The target was a tail assembly chaperone from Micrococcaceae, or possibly one domain of it. Its binding site was mostly helical, with aromatic and aliphatic side chains interspersed with polar ones.

Target sequence: MARAAAPKPKYLVVENVLKCQTPNGELSLPLTVKFGTVRKLMGGEEKTQFEEFEFFMSKIFSAANNKALDELDTADAAEILTEYSQALAARMSVSMGKSVGSADSSENTEGQ

Starting design, an 82-residue minibinder: SELRRKVEALFRRAKRVAKKSPRAQRAYDRIEKYYEQFERAVEEAESEEEAEIILEIMYFLLALMLMPLELLVFVDNNNNNN

This is the structural model for those sequences.
């Protein structure tokens, strides 16, 4: 019975970061994506689905985060990326449609 | 519009892909409610510029999700051989 500290959840959103516990250690993926990054996906030359995904990854994650993802087993990386996509969608939907009572992520930690 | 068609095509593909494994289906189900919220936001947009911005965000989120879904399906189907 382990009571020394609460077990770290495999995925946890803290502020604007998704914390992922992986076999290679903790991975911290930022949930703050600049609109300019989103818009760059729409511009430029047509890309295949894979090229589009790789381009996006190169723009939203640091080189260190991308390297860490590249070194994970494919199943682990795929799971992390689906968790990331869901967390990002949840965050953007709040900003976009509902306008949470805590004033749209200006949250100065008030929303916590 | 052309962007709306692209968004709808990605959404349909994600739905098809998700049915191929239980993990992908669960991931897709969690995103589907946000897609519905974005569609409503497009319908309620005050201008075509606002609607286009929302569609760009929808496209971005779907494009970001689709590859991981396909990878989950690939892994799950190949893990049946292990």
């Amino acid at each position: 019975m382990a009571r020394a500290a609460a077990p770290k959840p495999k995925y946890l959103v803290v502020e604007n970061v998704l914390k992922c516990q992986t076999p290679n250690g903790e991975l911290s993926l930022p949930l703050t994506v600049k609109f300019g990054t989103v818009r760059k996906l729409m511009g430029g030359e047509e890309k295949t689905q894979f090229e589009e995904f790789e381009f996006f990854m190169s723009k939203i994650f640091s080189a260190a985060n991308n390297k860490a993802l590249d070194e994970l087993d494919t199943a682990d990386a795929a799971e992390i990326l689906t968790e990331y996509s869901q967390a990002l969608a949840a965050r953007m939907s709040v900003s976009m449609g509902k306008s949470v009572g805590s004033a749209d992520s200006s949250e100065n930690t008030e929303g916590q | 519009s052309e962007l709306r068609r692209k968004v709808e095509a990605l959404f349909r593909r994600a739905k098809r892909v998700a049915k191929k494994s239980p993990r992908a289906q669960r991931a897709y189900d969690r995103i589907e409610k946000y897609y519905e919220q974005f569609e409503r936001a497009v319908e309620e947009a005050e201008s075509e510029e606002e609607a286009e911005i929302i569609l760009e965000i929808m496209y971005f989120l779907l494009a970001l999700m689709l590859m991981p879904l396909e990878l989950l399906v690939f892994v799950d189907n190949n893990n049946n051989n292990n």

All structures here were computed, and the binding outcomes were predicted from them rather than measured. At the start, the binder's third helix supplied most of the interface, running from target F35 to target T74 and A75, while its second helix lay along the target helix bearing Q86 and S93. Each trial was compared with the parent sequence, meaning the best design so far. Mutations came in threes, so any explanation resting on one of them is an inference.

Trial 1 introduced A27H, F60L and M67Y, and predicted affinity decreased. Binder F60, in the third helix, had nestled among target V33, V38, F56, L88 and M92, whereas leucine only grazed target V38 and L41, probably leaving this hydrophobic patch underfilled. Binder H27 added a backbone hydrogen bond to target Q86, and binder Y67 lost the methionine's contact with target Q49.

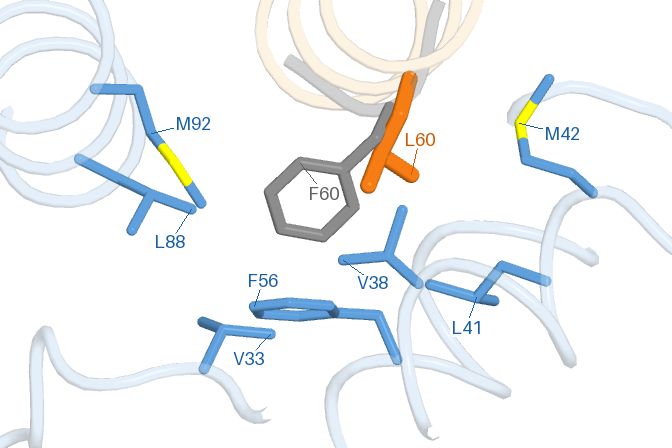
F60L is shown near target V33, V38, F56 and M92, with the old side chain gray, the new one orange and target residues blue. Only one of the repeated predictions is pictured each time, with dashes for its possible hydrogen bonds; a bond that most other predictions lack is treated as absent in the text.

Trial 2, with E56Q, M67S and P68F, came out ahead in the prediction. Binder F68 kept the proline's contacts with target F53 and L81, left T82, and reached F56 and M57. A ring plausibly filled this nonpolar surface better, and removing proline may also have steadied the third helix. Binder S67 now met target F56, while binder Q56 stayed against target M42. The binder shifted on the target, and all three mutations entered the parent sequence.

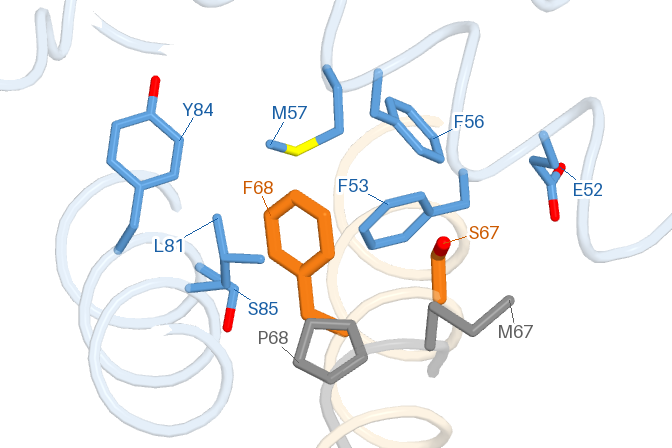
P68F and M67S are shown with target F53, F56, M57 and L81.

In trial 3, F60Y, F68L and V75P lowered predicted affinity sharply. The variant could not be placed reliably, so its contacts were unknown. Tyrosine may have forced a hydroxyl among target V33, V38 and L41, and leucine removed the ring that had reached target M57. Proline could have distorted the binder helix beside target T74 and A75.

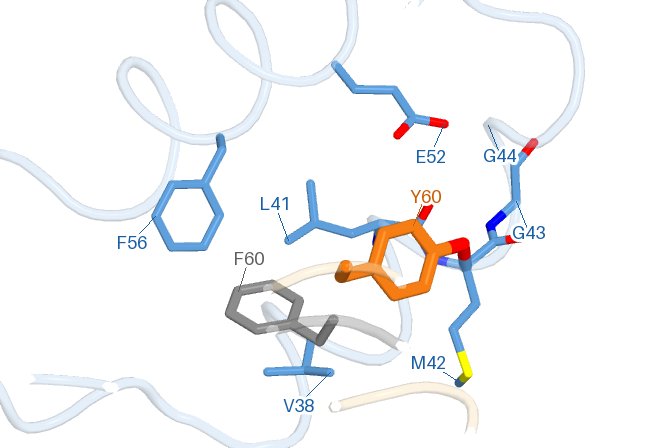
F60Y is shown with target V38, L41, M42 and F56.

Trial 4 combined Y34M, L64F and E70Y and was far less likely to bind, by the model. Again no trustworthy arrangement emerged. In the parent sequence, binder Y34 had rested on target A89 and A90, binder L64 on target F56, Y84 and S85, and binder E70 had hydrogen-bonded to target Q49. Crowding at position 64 was one possible cause.

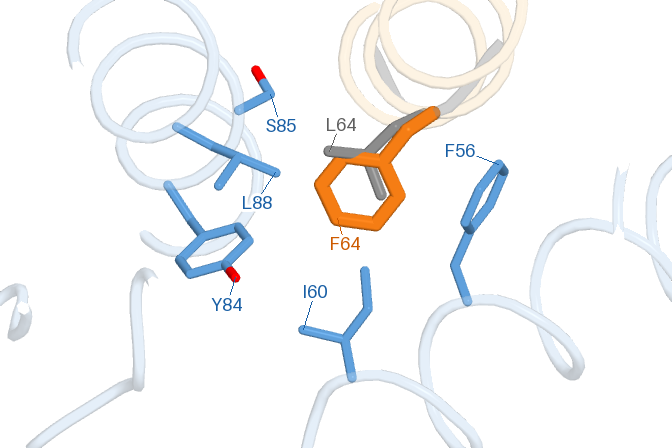
L64F, overlaid on the parent's pose, is shown with target F56, Y84, S85 and L88.

With Y34N, L61V and E70R in trial 5, predicted affinity increased. Binder N34, in the second helix, still touched target A89 and A90 and added a hydrogen bond to target S93, suggesting that a short amide suited this spot. Binder V61 retained target A89 and M92 but not L88, and binder R70 leaned on target Q49 without the former hydrogen bond. The binder moved again, bringing its A41 and I57 against target M96. This became the parent sequence.

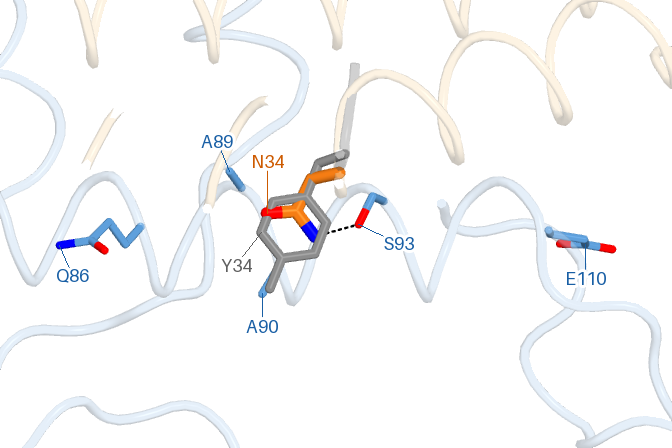
Y34N is shown with target A89, A90 and S93.

Trial 6 made L69F, R70T and L71V, and came out behind in the prediction. Binder T70 scarcely reached target Q49, and binder V75 lost target T74. Those losses may have outweighed the closer contact of binder F69 with target T82. Binder V71 kept the leucine's partners, target F53 and A78.

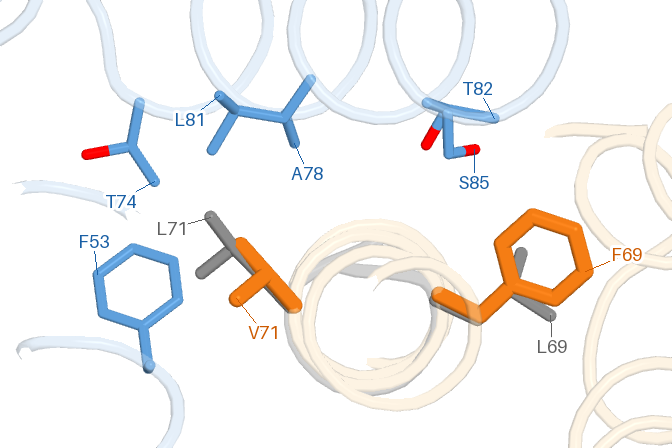
L71V and L69F are shown with target F53, A78 and T82.

The mutations of trial 7, I53F, Q56M and M65R, were predicted to stabilize the complex. Binder F53 spanned target F35 and M96, where isoleucine had met only F35. Binder M56 extended from target M42 to F35 and V38, so both changes plausibly buried more nonpolar surface. Binder R65 stayed on target S85, reached A89 and hydrogen-bonded to Q86. Binder N34 gained a hydrogen bond to the backbone of target A89, although binder R30 lost its bond to target Q86. All three mutations were carried forward.

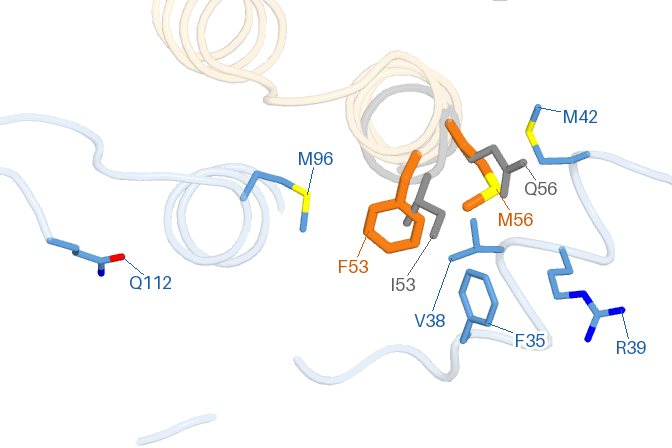
Q56M and I53F are shown with target F35, V38, M42 and M96.

Trial 8 tried F38E, M56Q and F60M, and predicted affinity was much lower. There was no dependable model of the complex. Binder F38 had lain against target M92, S93 and M96, a largely nonpolar setting that probably disfavored a carboxylate. The other mutations removed the binder's methionine beside target F35 and its ring beside target V33.

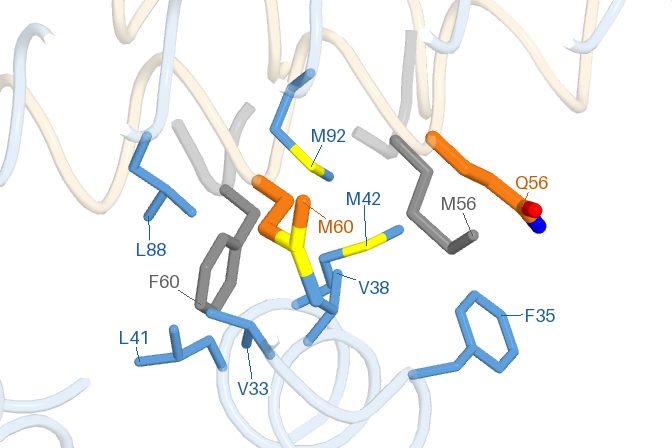
F60M and M56Q are shown with target V33, F35, V38 and M42.

F60E, R65I and F68I put trial 9 far behind in the prediction. The binder's placement was uncertain, leaving only the old contacts as a guide. Glutamate would bring charge to the patch around target V38 and L41. Isoleucine could neither replace the arginine's hydrogen bond to target Q86 nor, presumably, match the ring's reach toward target M57.

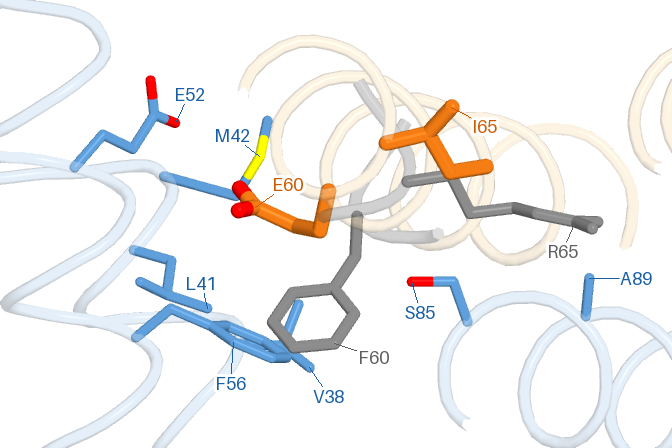
F60E and R65I are shown with target V38, L41, F56 and S85.

In trial 10, A27R, L64M and F68L were predicted to destabilize the complex greatly. Binder L68 held target F53 and L81 but lost F56 and M57, as might be expected of a smaller side chain. Binder M64 kept the leucine's partners, and binder R27 only brushed target E79, T82 and E83. The hydrogen bond from binder R65 to target Q86 also disappeared.

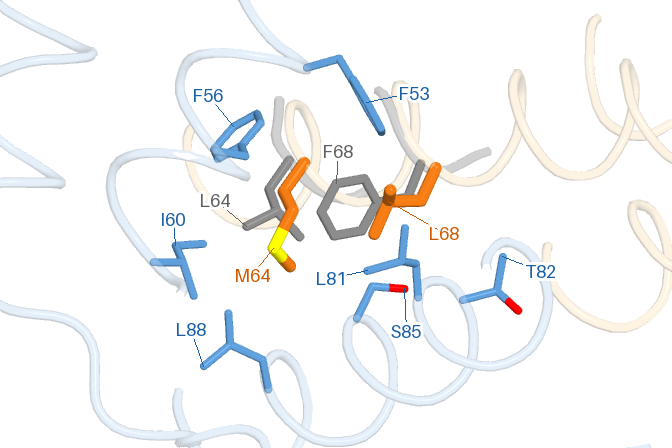
F68L and L64M are shown with target F53, F56, L81 and L88.

Trial 11, carrying F38Y, F53W and L64V, was less likely to bind, by the model. Binder Y38 hydrogen-bonded to the target backbone at A89 and S93 but gave up target M92 and M96. Binder W53 also lost target M96, and binder V64 lost target S85. The new polar bonds apparently did not repay the lost packing.

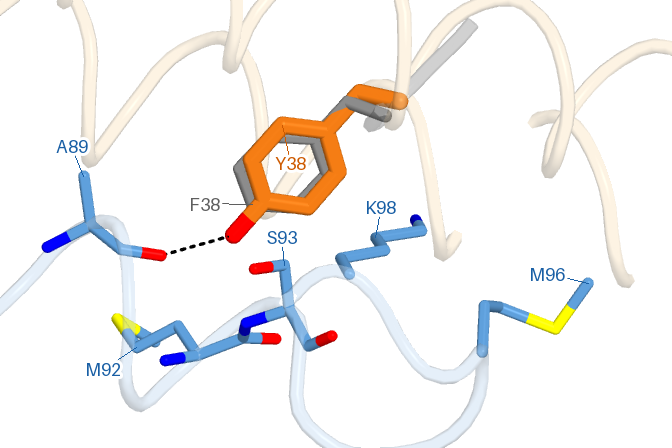
F38Y is shown with target A89, M92, S93 and M96.

N34T, M56E and R65Q left predicted affinity about the same in trial 12. Binder Q65 preserved the hydrogen bond to target Q86, but binder T34 lacked the asparagine's bonds, and binder E56 only skimmed target F35, V38 and M42. New contacts elsewhere, including binder I57 with target V38, may have compensated. The parent sequence was retained.

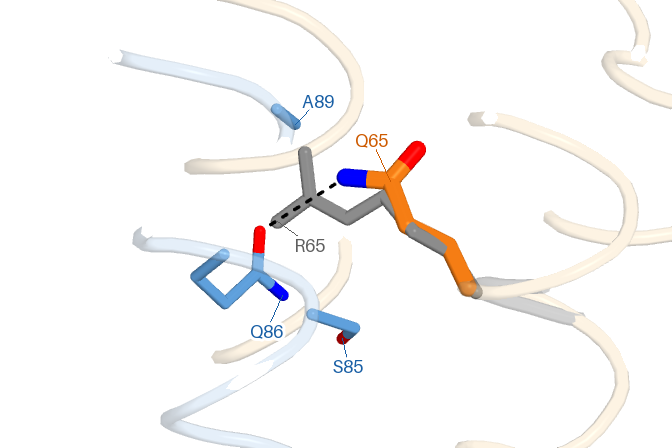
R65Q is shown with target S85, Q86 and A89.

Trial 13 introduced N34D, R65D and L72F, and predicted affinity decreased steeply. Binder D34 traded hydrogen bonds with target A89 and S93 for one with the backbone of A90. Binder D65 bonded to target S85 instead of Q86, and binder F72 settled against target A78 and E79. These contacts did not explain so large a drop, though added negative charge facing a target helix bearing E79 and E83 may have contributed.

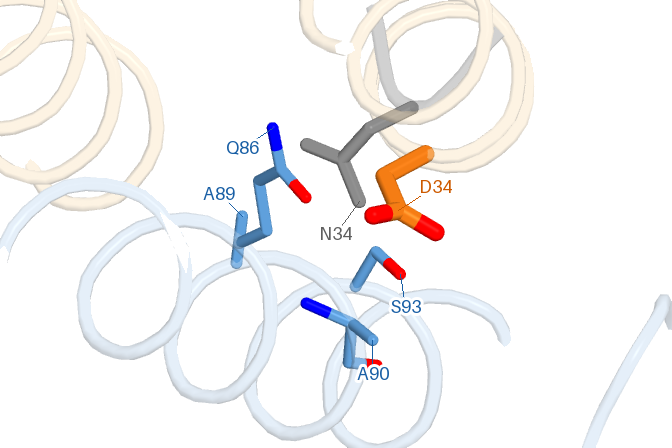
N34D is shown with target Q86, A89, A90 and S93.

With I57E, L64K and L72E, trial 14 came out far behind in the prediction. No reliable binding geometry was found. Binder I57 had touched target M92 and M96, and binder L64 target F56, S85 and L88, so burying charges at either position was probably costly. Binder L72 had hardly engaged the target.

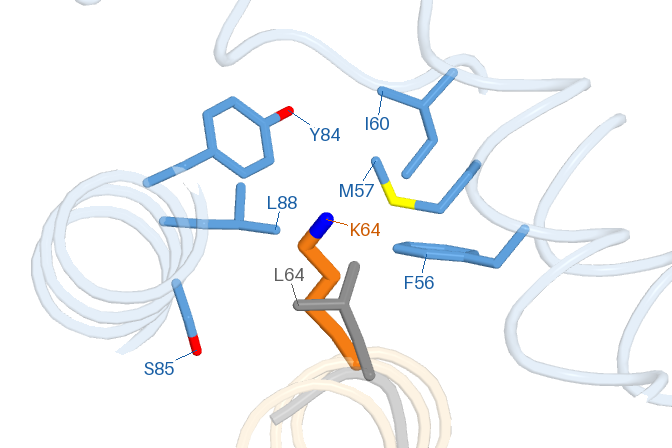
L64K is shown with target F56, Y84, S85 and L88.

For trial 15, with A63H, L64F and R65H, predicted affinity was far lower. Binder H63 gained a hydrogen bond to target E52, and binder F64 added target I60 and Y84. However, binder F68 lost target F56, and binder H65 bonded to target S85 in place of Q86. Extra bulk around target F56 may have disturbed the fit despite the new contacts.

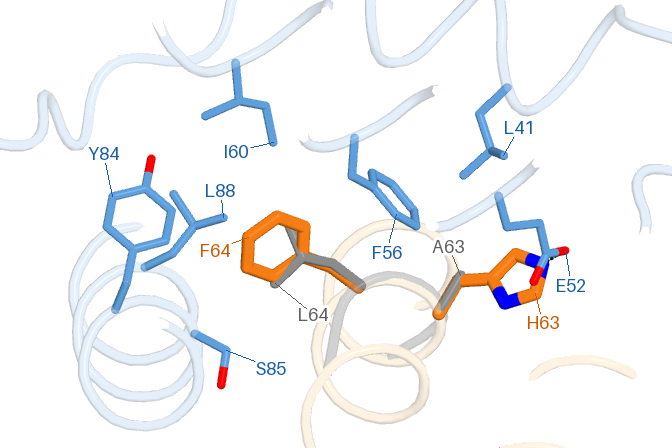
L64F and A63H are shown with target E52, F56, I60 and Y84.

Trial 16 combined I54Q, L64F and F68E and was predicted to destabilize the complex severely. Binder E68 abandoned target F53, F56, M57 and L81 to hydrogen-bond with target T82 and S85, probably leaving that hydrophobic cluster poorly covered. Binder F64 again reached target I60 and Y84, and binder Q54 remained on target M96. Binder N34 lost its bonds to target A89 and S93.

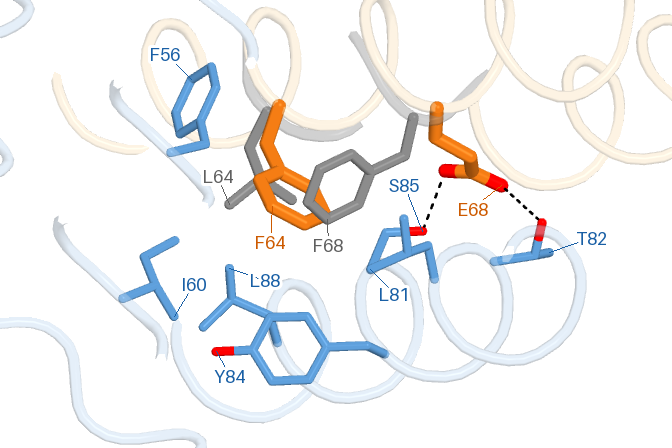
F68E and L64F are shown with target F56, L81, T82 and S85.

In trial 17, L64M, F68M and L72S decreased predicted affinity. Binder M68 touched target F53, L81 and S85 but, like leucine, missed F56 and M57. Binder M64 and S72 had the same contacts as the leucines they replaced, making the missing ring the likeliest cause.

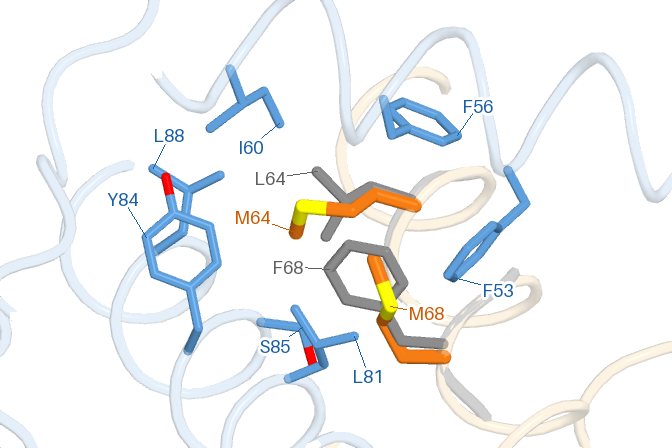
F68M and L64M are shown with target F53, F56, L81 and S85.

The best design overall came from trial 7, with predicted affinity far higher than at the start. Its net mutations were Y34N, I53F, E56M, L61V, M65R, M67S, P68F and E70R.

Final sequence: SELRRKVEALFRRAKRVAKKSPRAQRAYDRIEKNYEQFERAVEEAESEEEAEFILMIMYFVLALRLSFLRLLVFVDNNNNNN

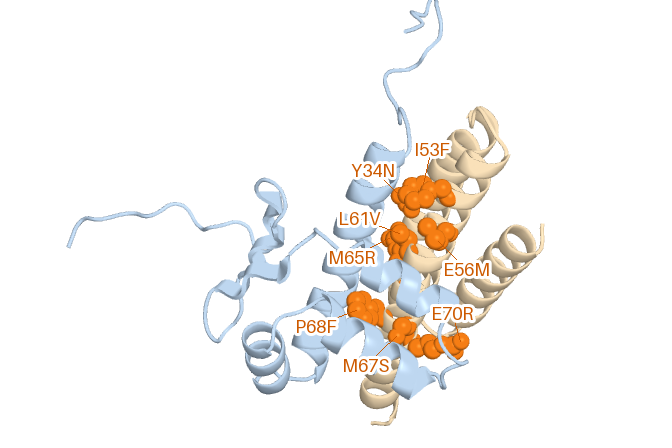
The final complex is shown with the target pale blue, the binder pale orange and side chains differing from the start as orange spheres.

The predictions favored a hydrophobic face on the binder's third helix, built around phenylalanine at 60 against target V33, V38, L41 and F56, and phenylalanine at 68 against target F53, F56, M57 and L81, with leucine at 64 between them. Every variant that replaced one of these residues fell behind, though always alongside other mutations. The favored design also covered target M92 and M96 with binder F38 and I57, and target F35 with binder F53 and M56, although glutamate at 56 was tolerated in one combination.

At the polar positions, the predictions favored neutral or positive hydrogen-bond donors: asparagine at binder 34 for target S93 and the A89 backbone, and arginine at binder 65 for target Q86. Threonine and glutamine, respectively, were tolerated in the same combination. Binder R30 formed a salt bridge with target E83 but was never varied. The changes to avoid, by the model, were charges at binder 38, 57, 60, 64 or 68, aspartates at 34 and 65, tyrosine at 38 or 60, and extra bulk at 63 and 64.